Mutating a nanobody against alkylmercury lyase

Our target is alkylmercury lyase, possibly just one domain of it. The complexes here are computer models, and every binding outcome is a prediction drawn from them, never a measurement.

Target sequence: MDIELLVVNDCPSQETAAALLRHVLDEAGLPGTPIRTVTVTSQRQAEGLGFTGSPTIRIDGRDPFAEPGRPAGLSCRLYPTASGLAGLPEPGPLRQALERAARTPHT

Starting nanobody: EVQLVESGGGLVQPGGSLTLSCAASGFTISNNDMAWYRQAPGKKRELVAYIFGSGYTFYMKSVKGRFTISRDNAKNSVYLQMNSLRAEDTAVYYCAARLGLDFKEYWGQGTLVTVSS

Predicted structure:
Amino acid sequence: MDIELLVVNDCPSQETAAALLRHVLDEAGLPGTPIRTVTVTSQRQAEGLGFTGSPTIRIDGRDPFAEPGRPAGLSCRLYPTASGLAGLPEPGPLRQALERAARTPHT
Amino acid sequence: EVQLVESGGGLVQPGGSLTLSCAASGFTISNNDMAWYRQAPGKKRELVAYIFGSGYTFYMKSVKGRFTISRDNAKNSVYLQMNSLRAEDTAVYYCAARLGLDFKEYWGQGTLVTVSS
């Protein structure tokens, strides 16, 4: 399982997003899963990656929160939650995405 | 003006407990994410506890089970209950809020916690 954290330079959420990922991985029984941080520095890079805002979490190369039609860019990522829009995904849906990926055999 | 004022720090023996308070003004804490950070001498500031606007909480590994973040929307305040304190918990503790569509962080001035025998 490959976990990537995609961020822009000086993303205020980078450290918190990494802590959230580590917390959810521990809860899912996946302690020690490495998290690779990728810094997205240009619009061209964002377009090449399909990066729609900071932070983005990829699990095995796929963003479990992707929404069709969102433009690539170096902006803040918005996540819908029970209390409105947030800068981080809620732990429940994130845990479910990690657990689904953990049940998929390696290819 | 957004302000966060921490209180409740002090000197405590190992194994002891403290409750930190953070009074918010200039915004309503309801539906906003709040957090506690700490910075020990010579170290980088690190996240201690986080509470989502929805009420979901998470903690750094070293404090999980010992520290509890909570909020009281009626008092516009966030708390950190610290139990089973250890020398490595000695730090300045900061309350933080993440506000607006860019989730900019606003910080208090901090309150010192010293855990010493």

Numbering runs sequentially along each chain, without an antibody scheme. The site combines a helical face of the target, including T16, A19, L20 and H23, with loops carrying L78, L85 and L88.

The binder's CDR2 brings aromatic rings to it: Y50 lies against target T16 and L88, F52 against target L20, L88 and P91, Y56 against target P91, and F58 along the helix. In CDR3, F103 covers the target's loops and R98 hydrogen-bonds to target S13. Each mutant is made from, and compared with, the best design so far, the incumbent.

Is binding lost with F to L at position 58 and R to H at position 98?

Result: Yes, predicted binding declines sharply. Binder F58 rests on target A19, L20 and H23, and R98 bonds to target S13. The mutant cannot be placed reliably. Leucine may cover the helix less well, but either mutation could be responsible.

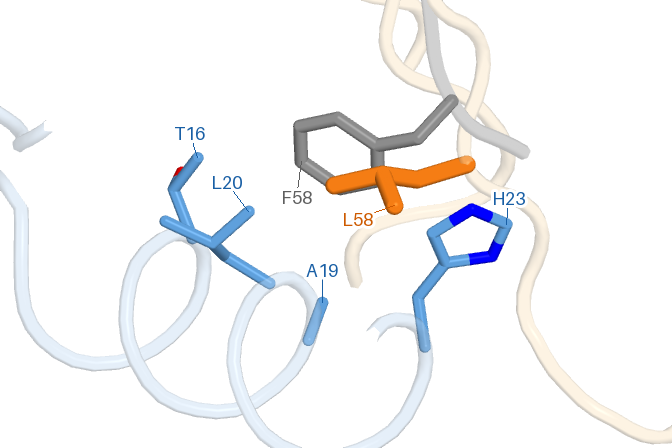
F to L at position 58, with the old side chain gray, the new one orange, and target T16, A19, L20 and H23 blue. These views use one predicted model apiece and draw its polar contacts as dashes; the description keeps to bonds found in a majority of the models.

After R to M at position 98 and E to R at position 105, does the nanobody bind more or less avidly?

Result: Far more avidly, the models suggest, and this becomes the incumbent. In CDR3, M98 gives up the bond to target S13. Where E105 only grazes target P12, R105 presses against it and hydrogen-bonds to its backbone and to target T16, which loses its bond to binder Y37. Arginine's reach and hydrogen-bond donors plausibly help, although the two mutations share the credit.

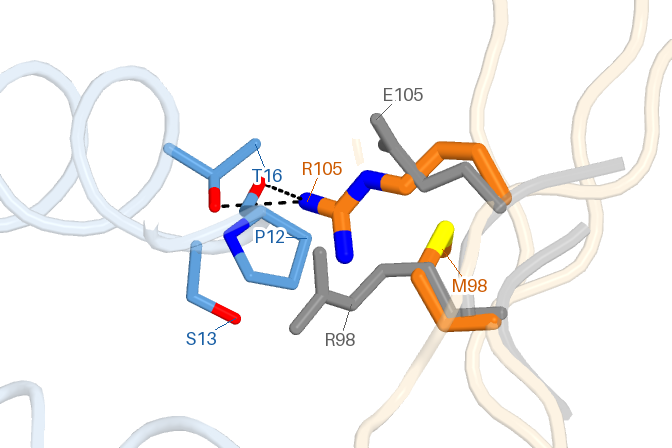
R to M at position 98 and E to R at position 105, with target P12, S13 and T16.

Is there any binding benefit from D to M at position 102 and R to Y at position 105?

Result: None. The pair is a large predicted liability, with no dependable pose. Binder D102 only brushes target P12 and C76, so removing the well-connected R105 seems the likelier cause.

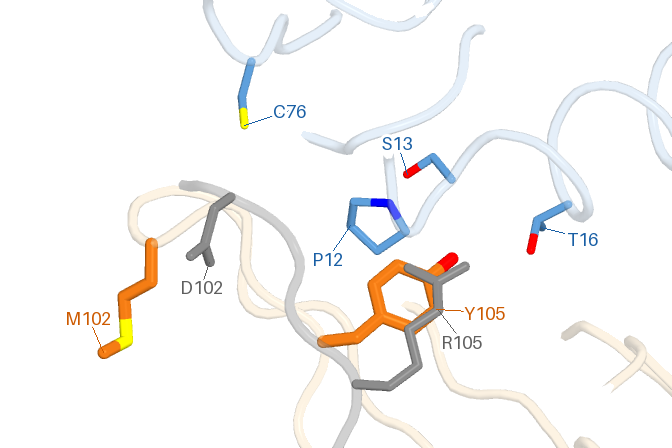
D to M at position 102 and R to Y at position 105, with target P12, S13, T16 and C76.

Does the mutant with Y to L at position 56 and F to L at position 103 gain or lose affinity?

Result: It loses much of its predicted affinity, and its placement is uncertain. In the incumbent, Y56 meets target E90 and P91, while F103 spans target L78, L85, A86 and G87. Leucine is hydrophobic but may lack the breadth of these rings.

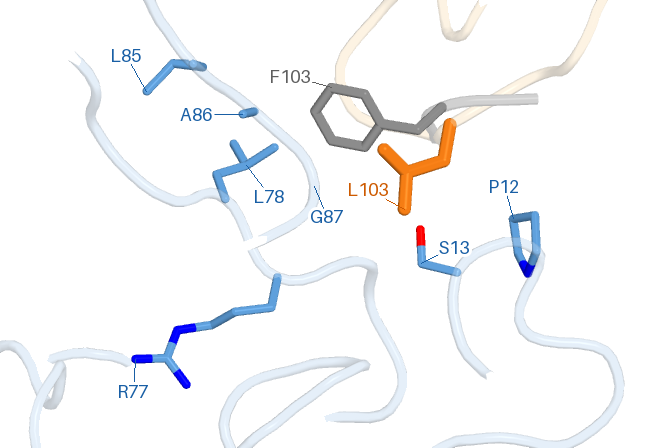
F to L at position 103, overlaid on the incumbent's pose, with target L78, L85, A86 and G87.

Is binding lost with S to D at position 54 and F to L at position 103?

Result: Yes, modelled binding falls steeply, and no trustworthy pose emerges. S54 in CDR2 hydrogen-bonds to target S83 and E90. Aspartate might repel that glutamate, but the ring of binder F103 is also missing again.

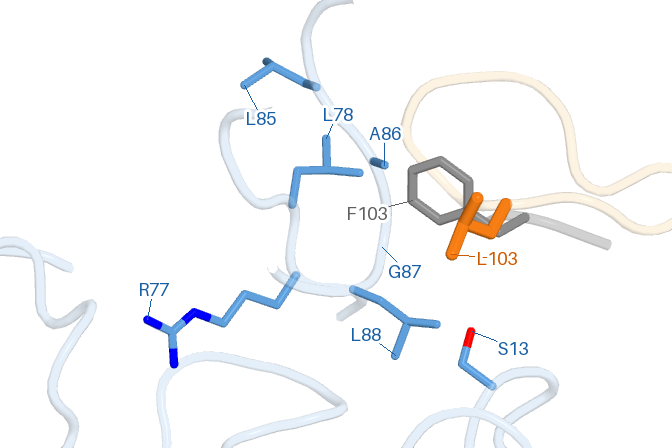
F to L at position 103, with target L78, L85, A86 and G87.

After G to A at position 53, is binding more or less avid?

Result: Apparently neither; predicted binding looks unchanged, and the incumbent stays. Either residue at this CDR2 position just brushes target S83. Among other shifts, binder S54 loses its backbone hydrogen bond to target S83 and binder Y56 gains a bond to target H23, perhaps an even trade.

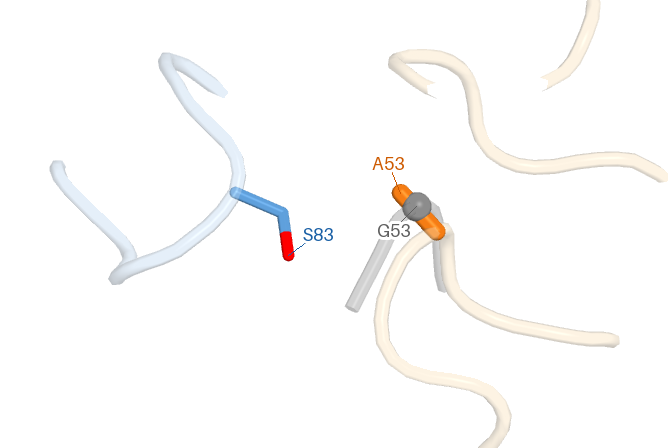
G to A at position 53, with target S83.

Does any benefit come from Y to G at position 56 and F to Y at position 103?

Result: None. Predicted binding is far weaker, with no settled pose. Glycine removes the ring lying on target E90 and P91, while tyrosine brings a hydroxyl toward the target's largely nonpolar loop patch. Either could be costly.

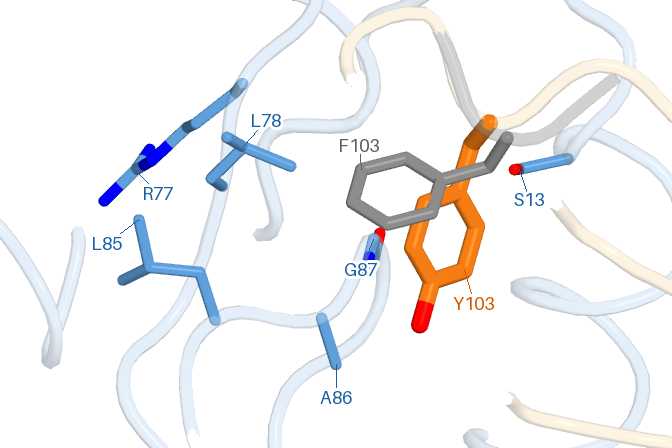
F to Y at position 103, with target L78, L85, A86 and G87.

Can you tell whether G to A at position 100 gains or loses affinity?

Result: It loses predicted affinity. G100 in CDR3 has no lasting contact, and alanine only skims target L78, L85 and A86. Binder F52 and S54 meanwhile let go of target E90. Perhaps the loop needs glycine's flexibility.

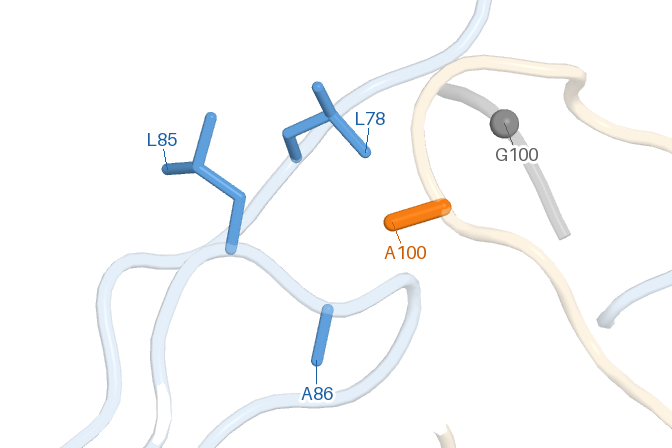
G to A at position 100, the incumbent overlaid on the new pose, with target L78, L85 and A86.

Is binding lost with N to T at position 31?

Result: Yes, computed binding declines. This CDR1 residue lightly touches target S83 before and after, so the contacts do not explain the drop.

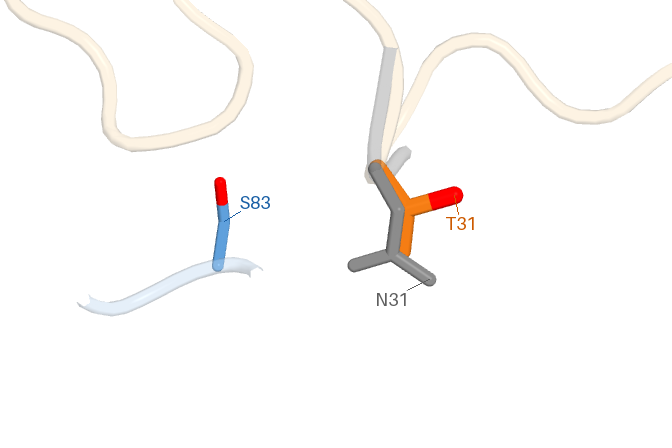
N to T at position 31, with target S83.

After T to A at position 57, does the nanobody bind more or less avidly?

Result: More avidly, by prediction, and this is the new incumbent. T57 in CDR2 grazes target H23 and P91, and alanine only H23. Next door, binder Y56 now leans on and hydrogen-bonds to target H23. Binder F52 trades target P89 and E90 for L20, and binder S54 releases target E90. The same shifts accompany the unfavorable alanine at position 100, so they cannot be the whole explanation.

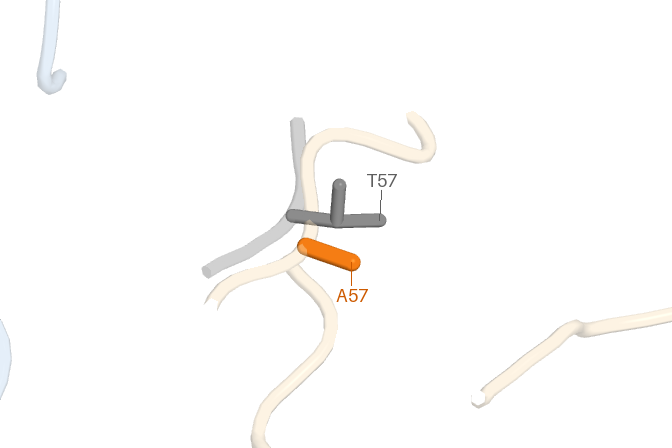
T to A at position 57, with no target residue near enough to draw.

Is there any benefit from F to V at position 52?

Result: None. It is a severe predicted liability, leaving no reliable pose. Binder F52 bridges target L20, L88 and P91, a span probably too wide for short, branched valine.

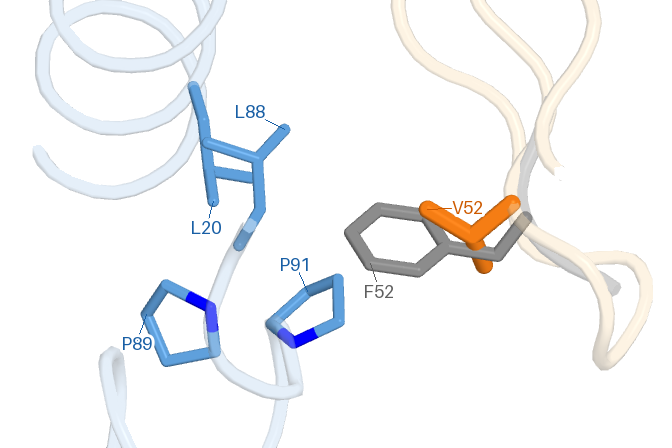
F to V at position 52, with target L20, L88, P89 and P91.

Does the mutant with K to M at position 104 gain or lose affinity?

Result: It loses a great deal of modelled affinity. Neither side chain at this CDR3 position keeps hold of the target. Binder L101 slips off target L78 and binder S54 loses its bond to target S83, so the effect may be indirect, through loop shape.

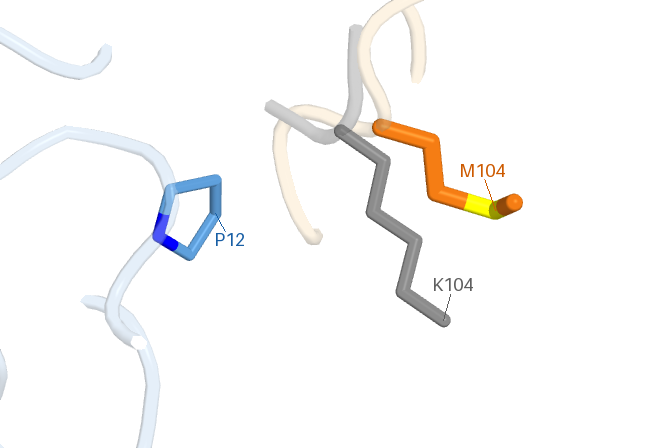
K to M at position 104, with target P12.

Is binding lost with F to M at position 52?

Result: Yes, predicted binding declines, though less than with valine. Methionine keeps target L88 and P91 but misses L20, and the bond to target S83 goes. A long, flexible chain seems only a partial substitute for the ring.

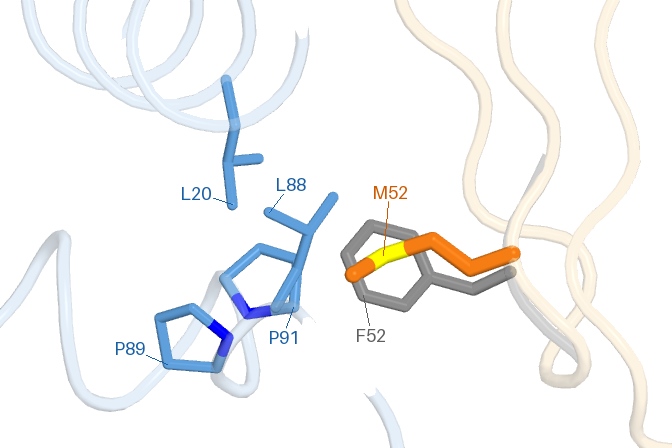
F to M at position 52, with target L20, L88, P89 and P91.

After N to T at position 31 and M to Y at position 98, is binding more or less avid?

Result: Much less avid, the models suggest. Binder T31 still skims target S83, and Y98 grazes target P12 and T16, where methionine has no steady contact. The pose moves, separating binder F103 from target L85 and breaking the bond from binder R105 to target T16. Tyrosine may crowd this corner, but the threonine is already unfavorable alone.

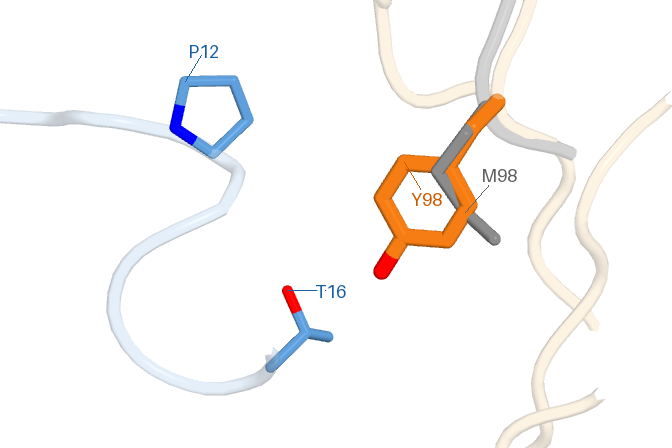
M to Y at position 98, with target P12 and T16.

Is there any benefit from Y to F at position 56 and D to E at position 102?

Result: None. Expected binding is far weaker. Binder F56 still rests on target H23 and P91 but, lacking the hydroxyl, loses the hydrogen bonds to target H23 and E27. The longer E102 settles against target C76, while binder F52 leaves target L20. The hydroxyl is a plausible cause, though it is not tested alone.

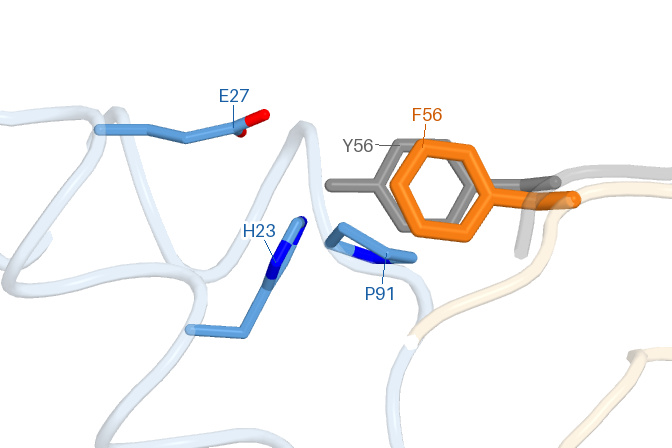
Y to F at position 56, with target H23, E27 and P91.

Can you tell whether F to S at position 103 with K to I at position 104 gains or loses affinity?

Result: Predicted affinity drops heavily. Small, polar serine merely brushes target S13 and G87, leaving the loop patch without its ring, and binder framework residue L47 loses hold of target E15. Isoleucine, like lysine, makes no steady contact, yet we have seen that replacing this lysine can hurt by itself.

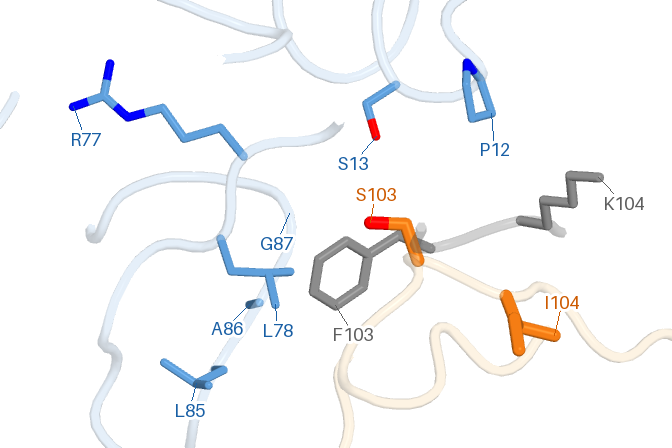
F to S at position 103 and K to I at position 104, with target S13, L78, L85, A86 and G87.

Is binding lost with F to L at position 58 and R to S at position 105?

Result: Yes, computed binding declines greatly, and the pose is unresolved. The ring on target A19, L20 and H23 is gone, and serine is probably too short to bridge target P12 and T16. We cannot divide the blame.

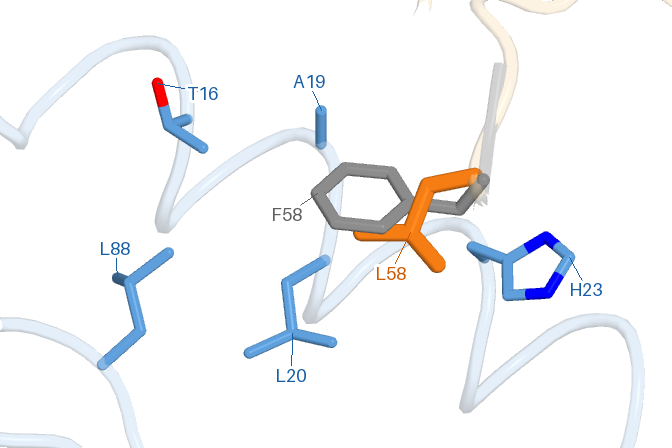
F to L at position 58, with target A19, L20 and H23.

After R to Q at position 105, does the nanobody bind more or less avidly?

Result: Far less avidly, by prediction. Glutamine still lies against target P12 but bonds to neither its backbone nor target T16, and binder F103 drifts from target L85 and A86 toward C76. This lone mutation suggests that arginine's length or charge matters.

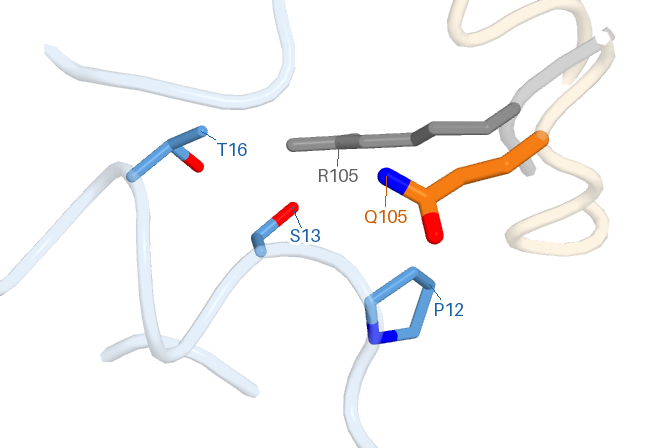
R to Q at position 105, with target P12, S13 and T16.

Does any benefit come from Y to T at position 50 and F to W at position 52?

Result: None. The pair is a major predicted liability, without a credible pose. Threonine removes the ring lying on target T16 and L88, and tryptophan may overfill the space between target L20, L88 and P91.

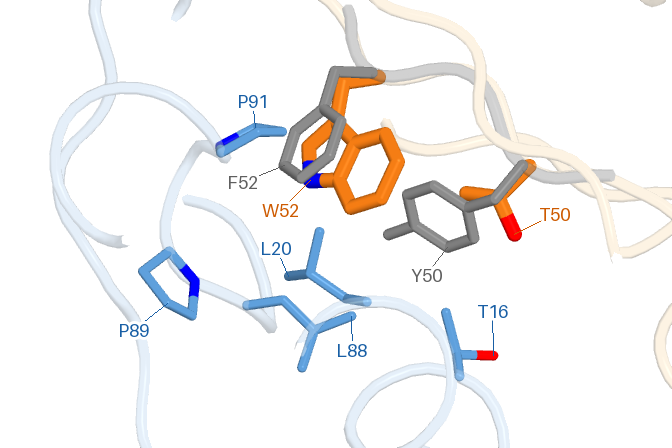
Y to T at position 50 and F to W at position 52, with target T16, L20, L88 and P91.

The best design overall carries T to A at position 57, R to M at position 98 and E to R at position 105. It is predicted to bind far better than the start, with a confidently modelled interface.

Final sequence: EVQLVESGGGLVQPGGSLTLSCAASGFTISNNDMAWYRQAPGKKRELVAYIFGSGYAFYMKSVKGRFTISRDNAKNSVYLQMNSLRAEDTAVYYCAAMLGLDFKRYWGQGTLVTVSS

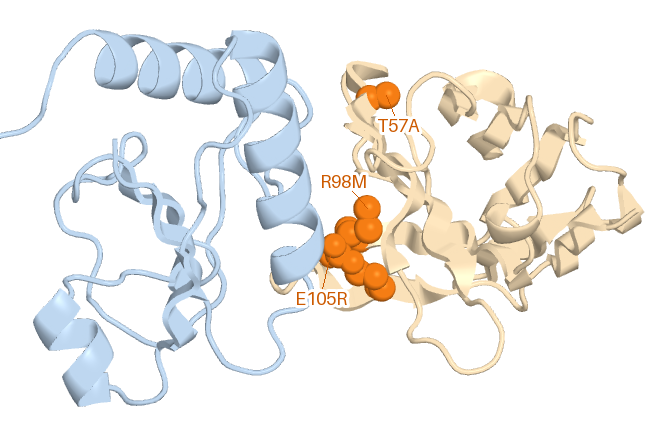
The final complex, target pale blue and binder pale orange, with side chains that differ from the start as orange spheres.

So what does this target want? The predictions favor aromatic rings over its nonpolar surface, with hydrogen bonds around the edges. Single mutations make the clearest case for binder F52, bridging target L20, L88 and P91, and binder R105, bonding to target P12 and T16. Paired mutations suggest, less firmly, keeping binder Y50 and F58 on the helix, F103 on the loop patch, and Y56 with its hydroxyl toward target H23 and E27.

Among the binder's supporting positions, the models prefer alanine to threonine at 57, accept methionine at 98, and favor leaving N31, G100 and K104 alone, although these make little or no contact. They argue against shrinking the interface rings, shortening the arginine, or assuming that a residue is free to change because it does not touch the target.